Side-chain swaps in a minibinder for a pentatricopeptide repeat protein

Our target was a pentatricopeptide repeat-containing protein from flowering plants (Mesangiospermae). The site was a mostly helical, largely hydrophobic surface with some polar side chains and a neighboring loop, and the binder was a 94-residue minibinder. All structures and binding outcomes here were predicted by computation, and none came from an assay.

The target sequence was: MELQGFKPDRVAFIAVLTACRHGGLVREGMELFGQMKKSYGVDPEIDHYHCMVDLLARCGHHKEAEKMIAIMPFPPNALIWRSFLEGCRRHKTTEYQALGLTQLTNN

The starting binder was: SLIRILLRVFDAFEDFAEEVERDDRGDDPSARRELREAREDYREQKRRVRRRLRRRDDDDDGGDEDDDFVIFLMIMRAIFQLHKAIQRYLRRAA

A model of the two together, with the target as the first chain:
Amino acid sequence: MELQGFKPDRVAFIAVLTACRHGGLVREGMELFGQMKKSYGVDPEIDHYHCMVDLLARCGHHKEAEKMIAIMPFPPNALIWRSFLEGCRRHKTTEYQALGLTQLTNN
Amino acid sequence: SLIRILLRVFDAFEDFAEEVERDDRGDDPSARRELREAREDYREQKRRVRRRLRRRDDDDDGGDEDDDFVIFLMIMRAIFQLHKAIQRYLRRAA
């Protein structure tokens, strides 16, 4: 009965949140992040917050990304701010493209 | 549920790993072979998870936390192993 040799740790949660980021799975990432400490006893570290900020910002959830930065118990570093700003820039560009297409199809 | 969440992540990460192998033209054949092997292992673990989910669904078990916990660990472990392989593949030198 040695099937439970694996226990999720901080690195396992990095892997899962990274997967959420690449898949654009915002709701899933938020749920998994929220359960790290409460369900699995893993305290989120700065890398987990960075993954969440990157996921949220890439997917256009800028208010939630901003909140994540505000609540983290660490001083935000340049990597986190860069991920936030890059996501804002990318989303803004996508919105311009969508708006232009909408104007064209209305006529 | 948490299992349904992890199943979506399970699928999305396979798609990402496929993109990494397709798009990265590194000159390290051994690293590429390791990534391909890790992707094959990941697909096998996905098949194992799906078989276990079919057994769970056939049982009238609406509260068997042992089965749910095992499925959860299988998914987390598979994601963890593939993540490690991807990181090794993307690293330049150690």

The binder met the target with helices 1 and 3. Helix 1 ran from target Gln35 and Tyr40, past Leu32 and Ala19, to His22, with binder Arg8 forming a salt bridge to target Glu28. Helix 3 covered the target's loop residues Phe6 and Pro8 and its helical surface from Val11 to Thr18. Each round tried one or more swaps on the best design so far, the current lead.

Round 1 was Leu2Met, at the start of helix 1: a better binder, by prediction. Leucine had rested on target Gln35 and Tyr40, whereas methionine lay against Leu32 and Gln35. Its longer, flexible side chain may have reached the hydrophobic Leu32 more easily. This design became the current lead.

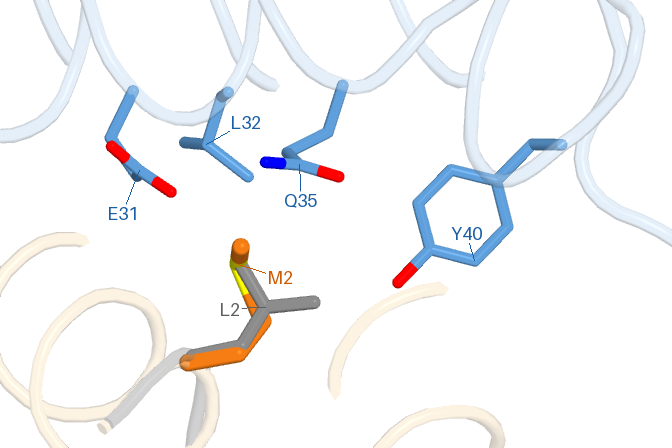
Leu2Met is shown with the old side chain in gray, the new one in orange, and target Glu31, Leu32, Gln35 and Tyr40 in blue. Here and below, any dashes link polar atoms that lie close in one sampled model; a bond that most other predictions lack is treated as absent in the text.

In round 2, the Ile5Val form was predicted to grip the target about as tightly as the current lead. Valine, one carbon smaller, still touched target Glu28, Glu31 and Leu32 from helix 1, so that carbon seemed dispensable. The lead kept its isoleucine.

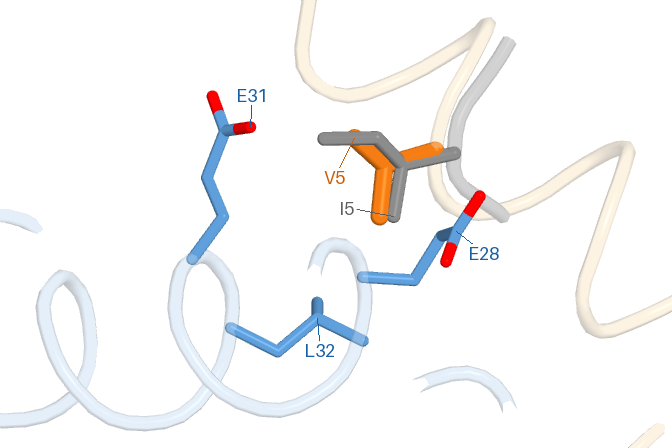
Ile5Val is shown beside target Glu28, Glu31 and Leu32.

Round 3 tried Ile5Ala, which showed a large loss of computed affinity compared with the current lead. Alanine kept target Glu28 but no longer reached Glu31 or Leu32. In this setting, a lone methyl group apparently left a gap that either branched side chain could fill. The swap was dropped.

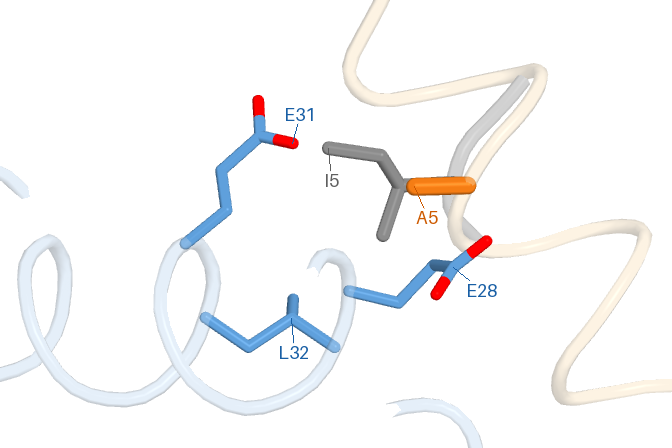
Ile5Ala is shown with target Glu28, Glu31 and Leu32.

Following Ile79Trp in round 4, predicted affinity fell far below that of the current lead. Isoleucine on helix 3 had sat against target Ala15 and Val16, and with tryptophan the binder could not be placed reliably. The bulky indole probably did not fit where the helices came so close, and isoleucine stayed.

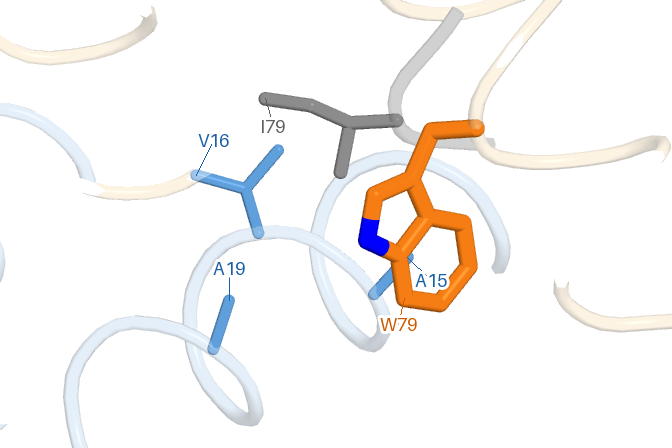
Ile79Trp is shown near target Ala15, Val16 and Ala19.

In round 5, the effect of Phe16Arg on modelled binding was strongly detrimental, and the lead was unchanged. Both side chains touched target His22 from helix 1, although binder Val70 lost its contact with target Met1. An aromatic ring may have suited the histidine better than a flexible, positively charged chain did.

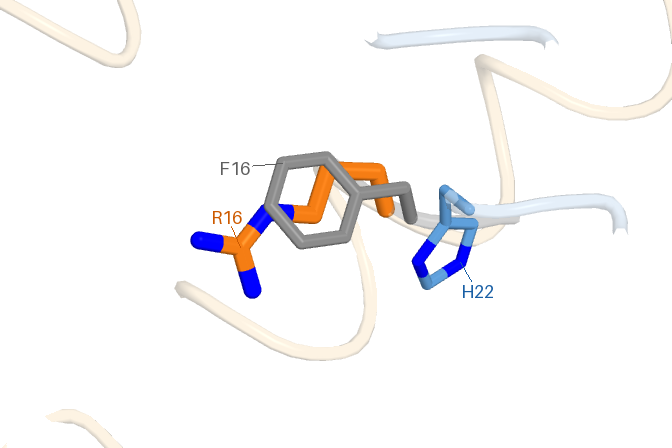
Phe16Arg is shown next to target His22.

Round 6 combined Val9Met, Phe13Tyr, Phe69Val and Arg77Ala, which greatly weakened the predicted association relative to the current lead. Binder Val9 had touched target Cys20 and Leu25, binder Phe13 target Ala19, and binder Arg77 target Phe6, while binder Phe69 had no consistent partner. No dependable arrangement of the new complex emerged. Crowding along helix 1 or lost cover for target Phe6 was plausible, but no single swap could be blamed, and all were discarded.

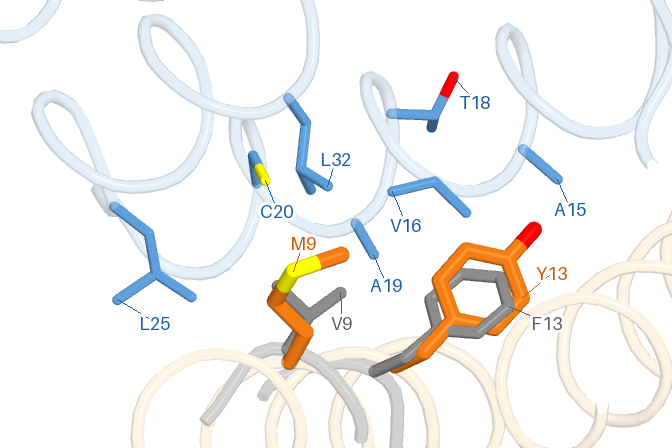
Val9Met and Phe13Tyr are shown among target Ala15, Val16, Thr18, Ala19, Cys20, Leu25 and Leu32.

Round 7 brought Leu6Met, Phe13Met, Phe72Tyr and His83Arg: a far worse binder in the prediction. In the lead, binder Leu6 met target Leu32, binder Phe13 met target Ala19, binder Phe72 met target Pro8 and Tyr40, and binder His83 met target Ala15. The variant's position on the target was too uncertain for contacts to explain the loss, and it was set aside.

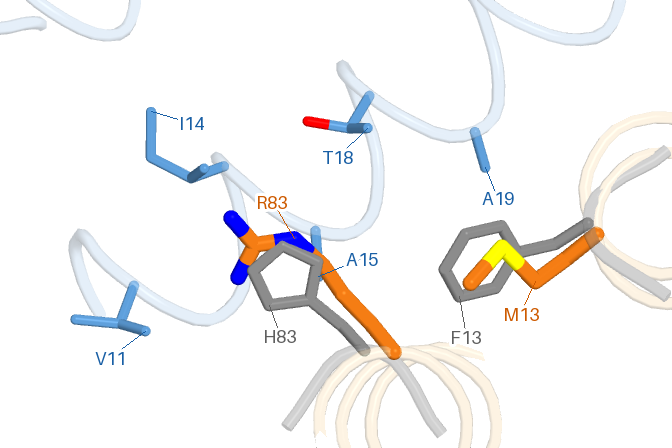
His83Arg and Phe13Met are shown with target Val11, Ile14, Ala15, Thr18 and Ala19.

In round 8, the Phe69Glu form was expected to grip the target more tightly, and it became the current lead. Neither side chain at this helix 3 position held a steady contact, so there was no direct explanation. Elsewhere, binder Val9 moved from target Cys20 and Leu25 to Val16, binder Phe16 gained target Thr18, binder Glu19 gained target His22, and binder Val70 left target Met1. Replacing an unpartnered hydrophobic ring with a charged group that favors water may have let the helices settle differently.

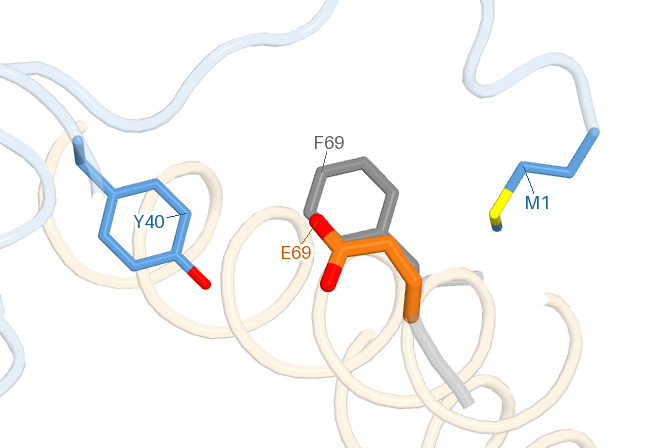
Phe69Glu is shown with target Met1 and Tyr40.

Compared with that lead, the binder carrying Phe16Tyr in round 9 showed essentially no change in predicted affinity. Tyrosine preserved the contacts with target Thr18 and His22. Taken with the arginine result, this suggested that the ring mattered and the added hydroxyl was simply tolerated. The lead stayed as it was.

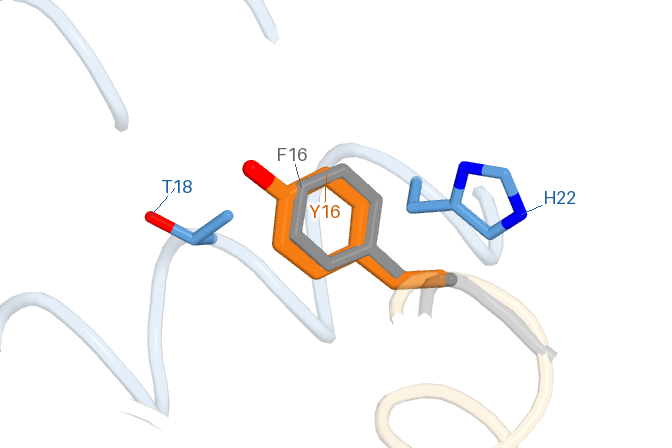
Phe16Tyr is shown beside target Thr18 and His22.

Round 10 returned to Ile5Ala, now on the lead containing Glu69, and computed affinity decreased sharply. Alanine again retained target Glu28 while losing Glu31 and Leu32, and binder Phe16 also lost target Thr18. The same packing gap seemed the likely cause, and the swap was not kept.

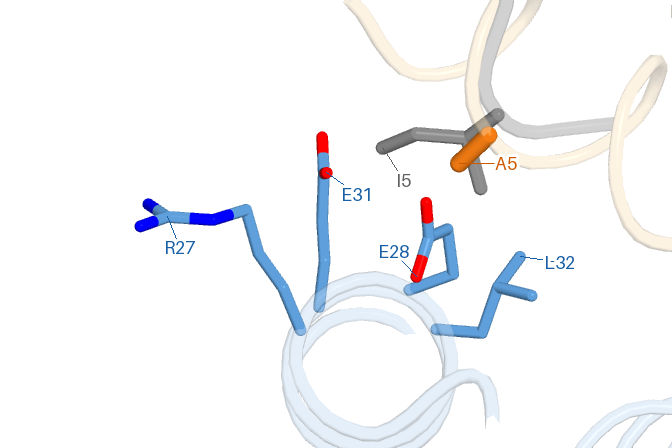
Ile5Ala is shown near target Arg27, Glu28, Glu31 and Leu32.

In round 11, the effect of Met76Ile on predicted binding was detrimental. Methionine had stretched from helix 3 to target Pro8, Ala12, Phe13 and Val16. Isoleucine kept target Pro8 and Val16 and picked up Phe6, but gave up Ala12 and Phe13. A shorter side chain that branches next to the backbone may have fitted this hydrophobic patch awkwardly, so methionine remained the better option.

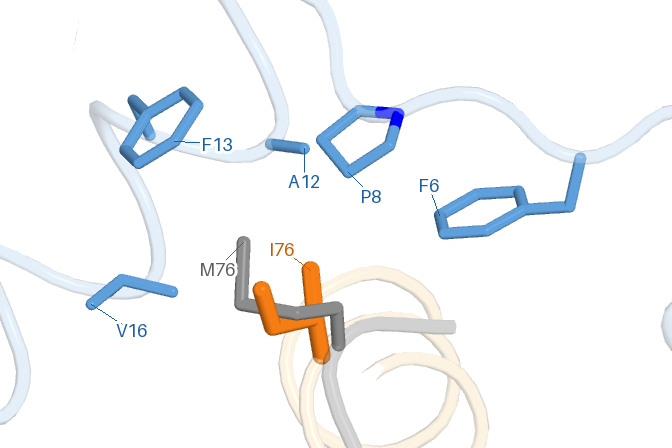
Met76Ile is shown among target Phe6, Pro8, Ala12, Phe13 and Val16.

Relative to the current lead, Ile79Ser in round 12 did not appreciably alter the modelled association and was not adopted. Serine only grazed target Ala15 and Val16, where isoleucine had packed. Set beside the tryptophan result, this suggested that avoiding excess bulk mattered more here than making hydrophobic contact.

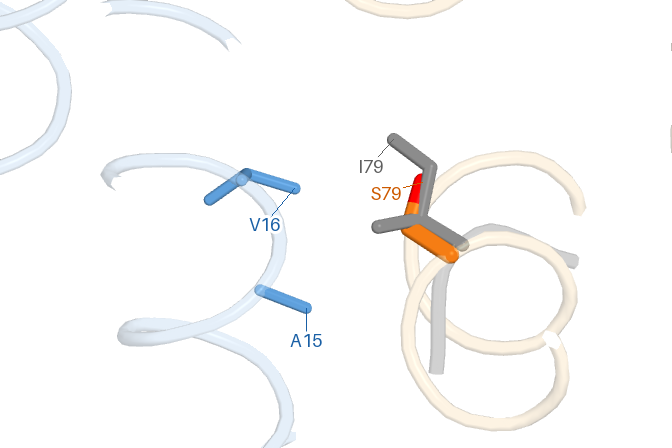
Ile79Ser is shown facing target Ala15 and Val16.

Round 13 was Phe80Tyr: no real change in predicted binding. Either ring lay against target Phe6, Val11 and Ala12 from helix 3, so the hydroxyl apparently found room without adding anything useful. The lead retained phenylalanine.

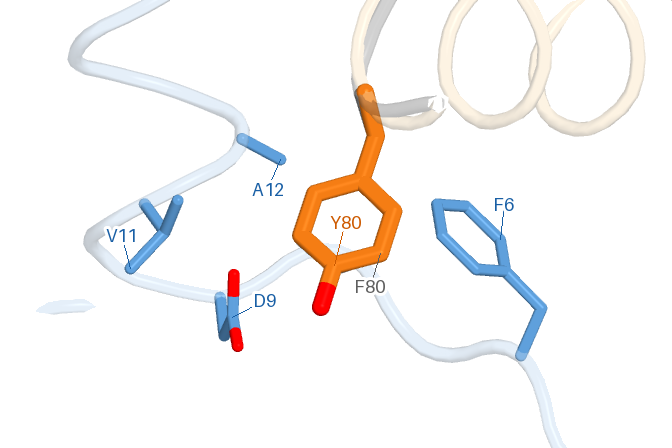
Phe80Tyr is shown with target Phe6, Asp9, Val11 and Ala12.

In round 14, the form with Val9Ile, Glu69Thr, Phe72Val and Leu73Gln was predicted to hold the target about as tightly as the current lead. Where binder Val9 had touched only target Val16, isoleucine also reached Cys20, Leu25, Glu28 and Leu32. On helix 3, binder Thr69 remained without a steady partner, and the smaller Val72 merely brushed target Tyr40. Binder Gln73 traded leucine's packing against target Leu3 and Pro8 for glancing contact with Phe6, Lys7 and Pro8. Gains on one helix may have offset losses on the other, and the lead stood.

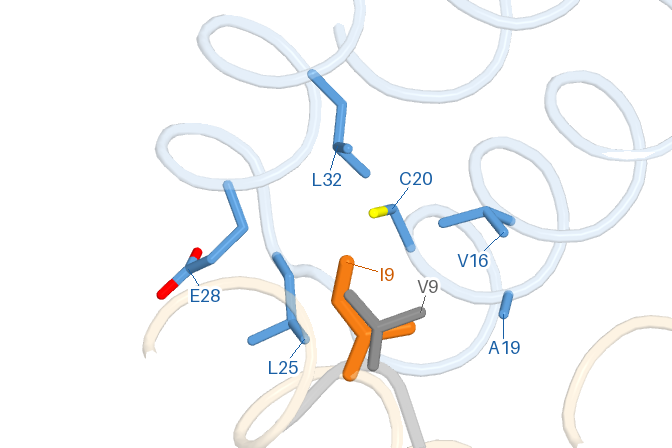
Val9Ile is shown among target Val16, Ala19, Cys20, Leu25, Glu28 and Leu32.

In round 15, the binder carrying Met2Ser, Asp15Arg, Met74Gln and His83Lys showed a large loss of predicted affinity against the current lead. Binder Ser2 hydrogen-bonded to target Gln35 but lacked methionine's contact with target Leu32. Binder position 15 lost its faint touch on target His22, and position 74 lost target Leu3, while binder Lys83 kept target Ala15 and added Thr18. Exchanging hydrophobic methionines for polar residues may have been costly, though the swaps were not tested separately. None was carried forward.

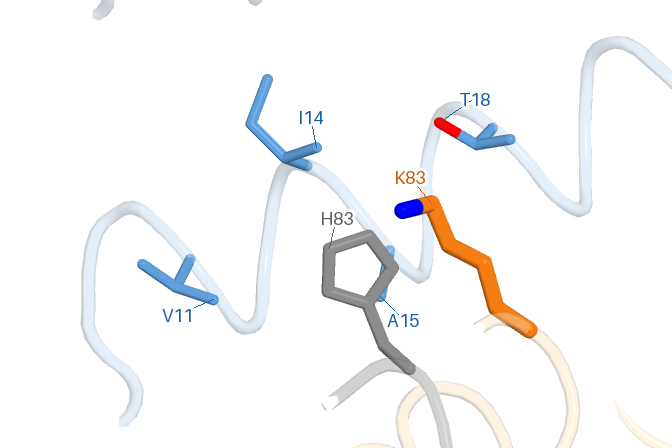
His83Lys is shown near target Val11, Ile14, Ala15 and Thr18.

Following Ile5Ala, Phe16Tyr, Phe72Ile and Leu73Arg in round 16, computed affinity increased, and all four entered the current lead. Binder Arg73 gave up leucine's contact with target Leu3, kept Pro8 and formed a hydrogen bond to the backbone of target Phe6. Binder Ile72 only skimmed target Tyr40, and binder Tyr16 held target His22 but not Thr18. This time binder Ala5 reached target Leu32 as well as Glu28, while binder Met2 gained target Tyr40 and binder Leu6 gained target Val16.

Why was alanine acceptable now, after doing so poorly twice on its own? Helix 1 may have settled in a way that closed the gap, and arginine, a long hydrogen-bond donor well suited to exposed loop backbone, may have compensated. The gain could be credited only to the combination.

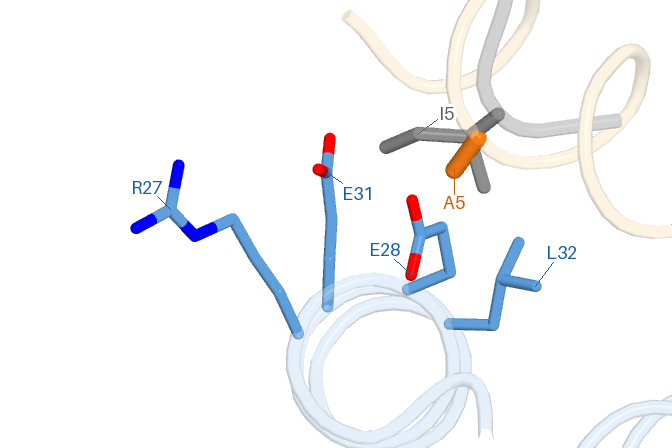
Ile5Ala is shown with target Arg27, Glu28, Glu31 and Leu32.

In round 17, the effect of Phe13Met on modelled binding was neutral, leaving the lead in place. Methionine rested on target Ala19 just as the ring had, which suggested that this helix 1 position could make its hydrophobic contact without being aromatic.

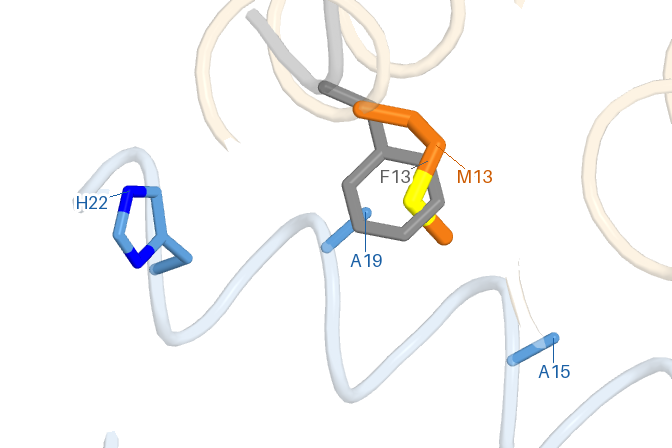
Phe13Met is shown beside target Ala15, Ala19 and His22.

Relative to the current lead, Met76Leu in round 18 left the predicted association about the same and was not retained. Leucine kept target Pro8 but lost Ala12, Phe13 and Val16. Helix 1 contacts shifted too, with binder Ala12 gaining target Ala19 and binder Phe13 gaining target Ala15. Lost contacts alone therefore seemed insufficient to explain isoleucine's earlier result. Its branching next to the backbone may have mattered, although the two swaps were made on different leads.

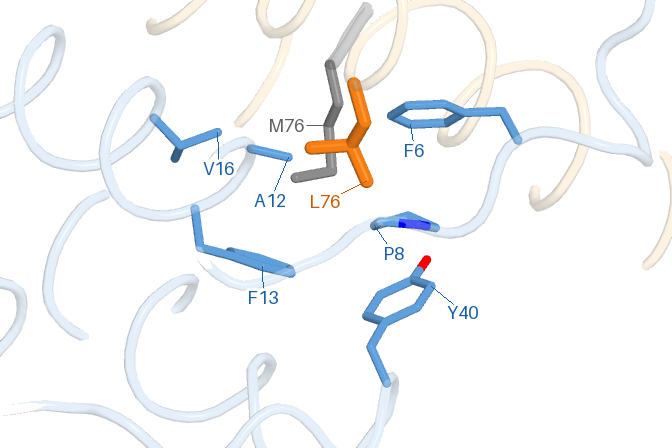
Met76Leu is shown among target Phe6, Pro8, Ala12, Phe13, Val16 and Tyr40.

The best design overall was the one from round 16, carrying Leu2Met, Ile5Ala, Phe16Tyr, Phe69Glu, Phe72Ile and Leu73Arg. It was predicted to bind far better than the starting design, and its interface was modelled with confidence. In that complex, binder Glu69 had a hydrogen bond to target Tyr40, a contact not seen when the swap first entered.

Its sequence was: SMIRALLRVFDAFEDYAEEVERDDRGDDPSARRELREAREDYREQKRRVRRRLRRRDDDDDGGDEDDDEVIIRMIMRAIFQLHKAIQRYLRRAA

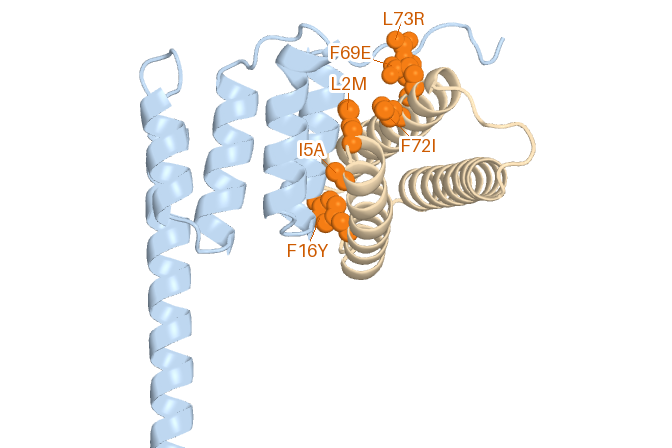
The whole final complex is shown with the target in pale blue, the binder in pale orange, and the side chains that differ from the start as orange spheres.

So what did this target want from a binder? Along helix 1, the predictions favored methionine at position 2, lying against target Phe13, Leu32, Gln35 and Tyr40. Hydrophobic binder residues at 6, 9 and 13 covered the target surface around Val16, Ala19 and Leu32, and binder Arg8, which was never varied, kept its salt bridge to target Glu28. An aromatic ring was favored at binder position 16, beside target His22. Position 5 accepted isoleucine or valine, but alanine only with accompanying swaps.

Along helix 3, the predictions favored methionine or leucine at 76, near target Pro8, and accepted phenylalanine or tyrosine at 80, against target Phe6 and Val11. They preferred glutamate to phenylalanine at 69 and, as part of a combination, favored arginine at 73 reaching the target's loop backbone. Binder Arg77 and His83 also lay in the interface, but were never changed alone. The predictions argued against tryptophan at 79, isoleucine at 76, arginine at 16 and an isolated cut to alanine at 5. Overall, they favored a closely fitting hydrophobic face, with charged side chains placed where they could find polar partners.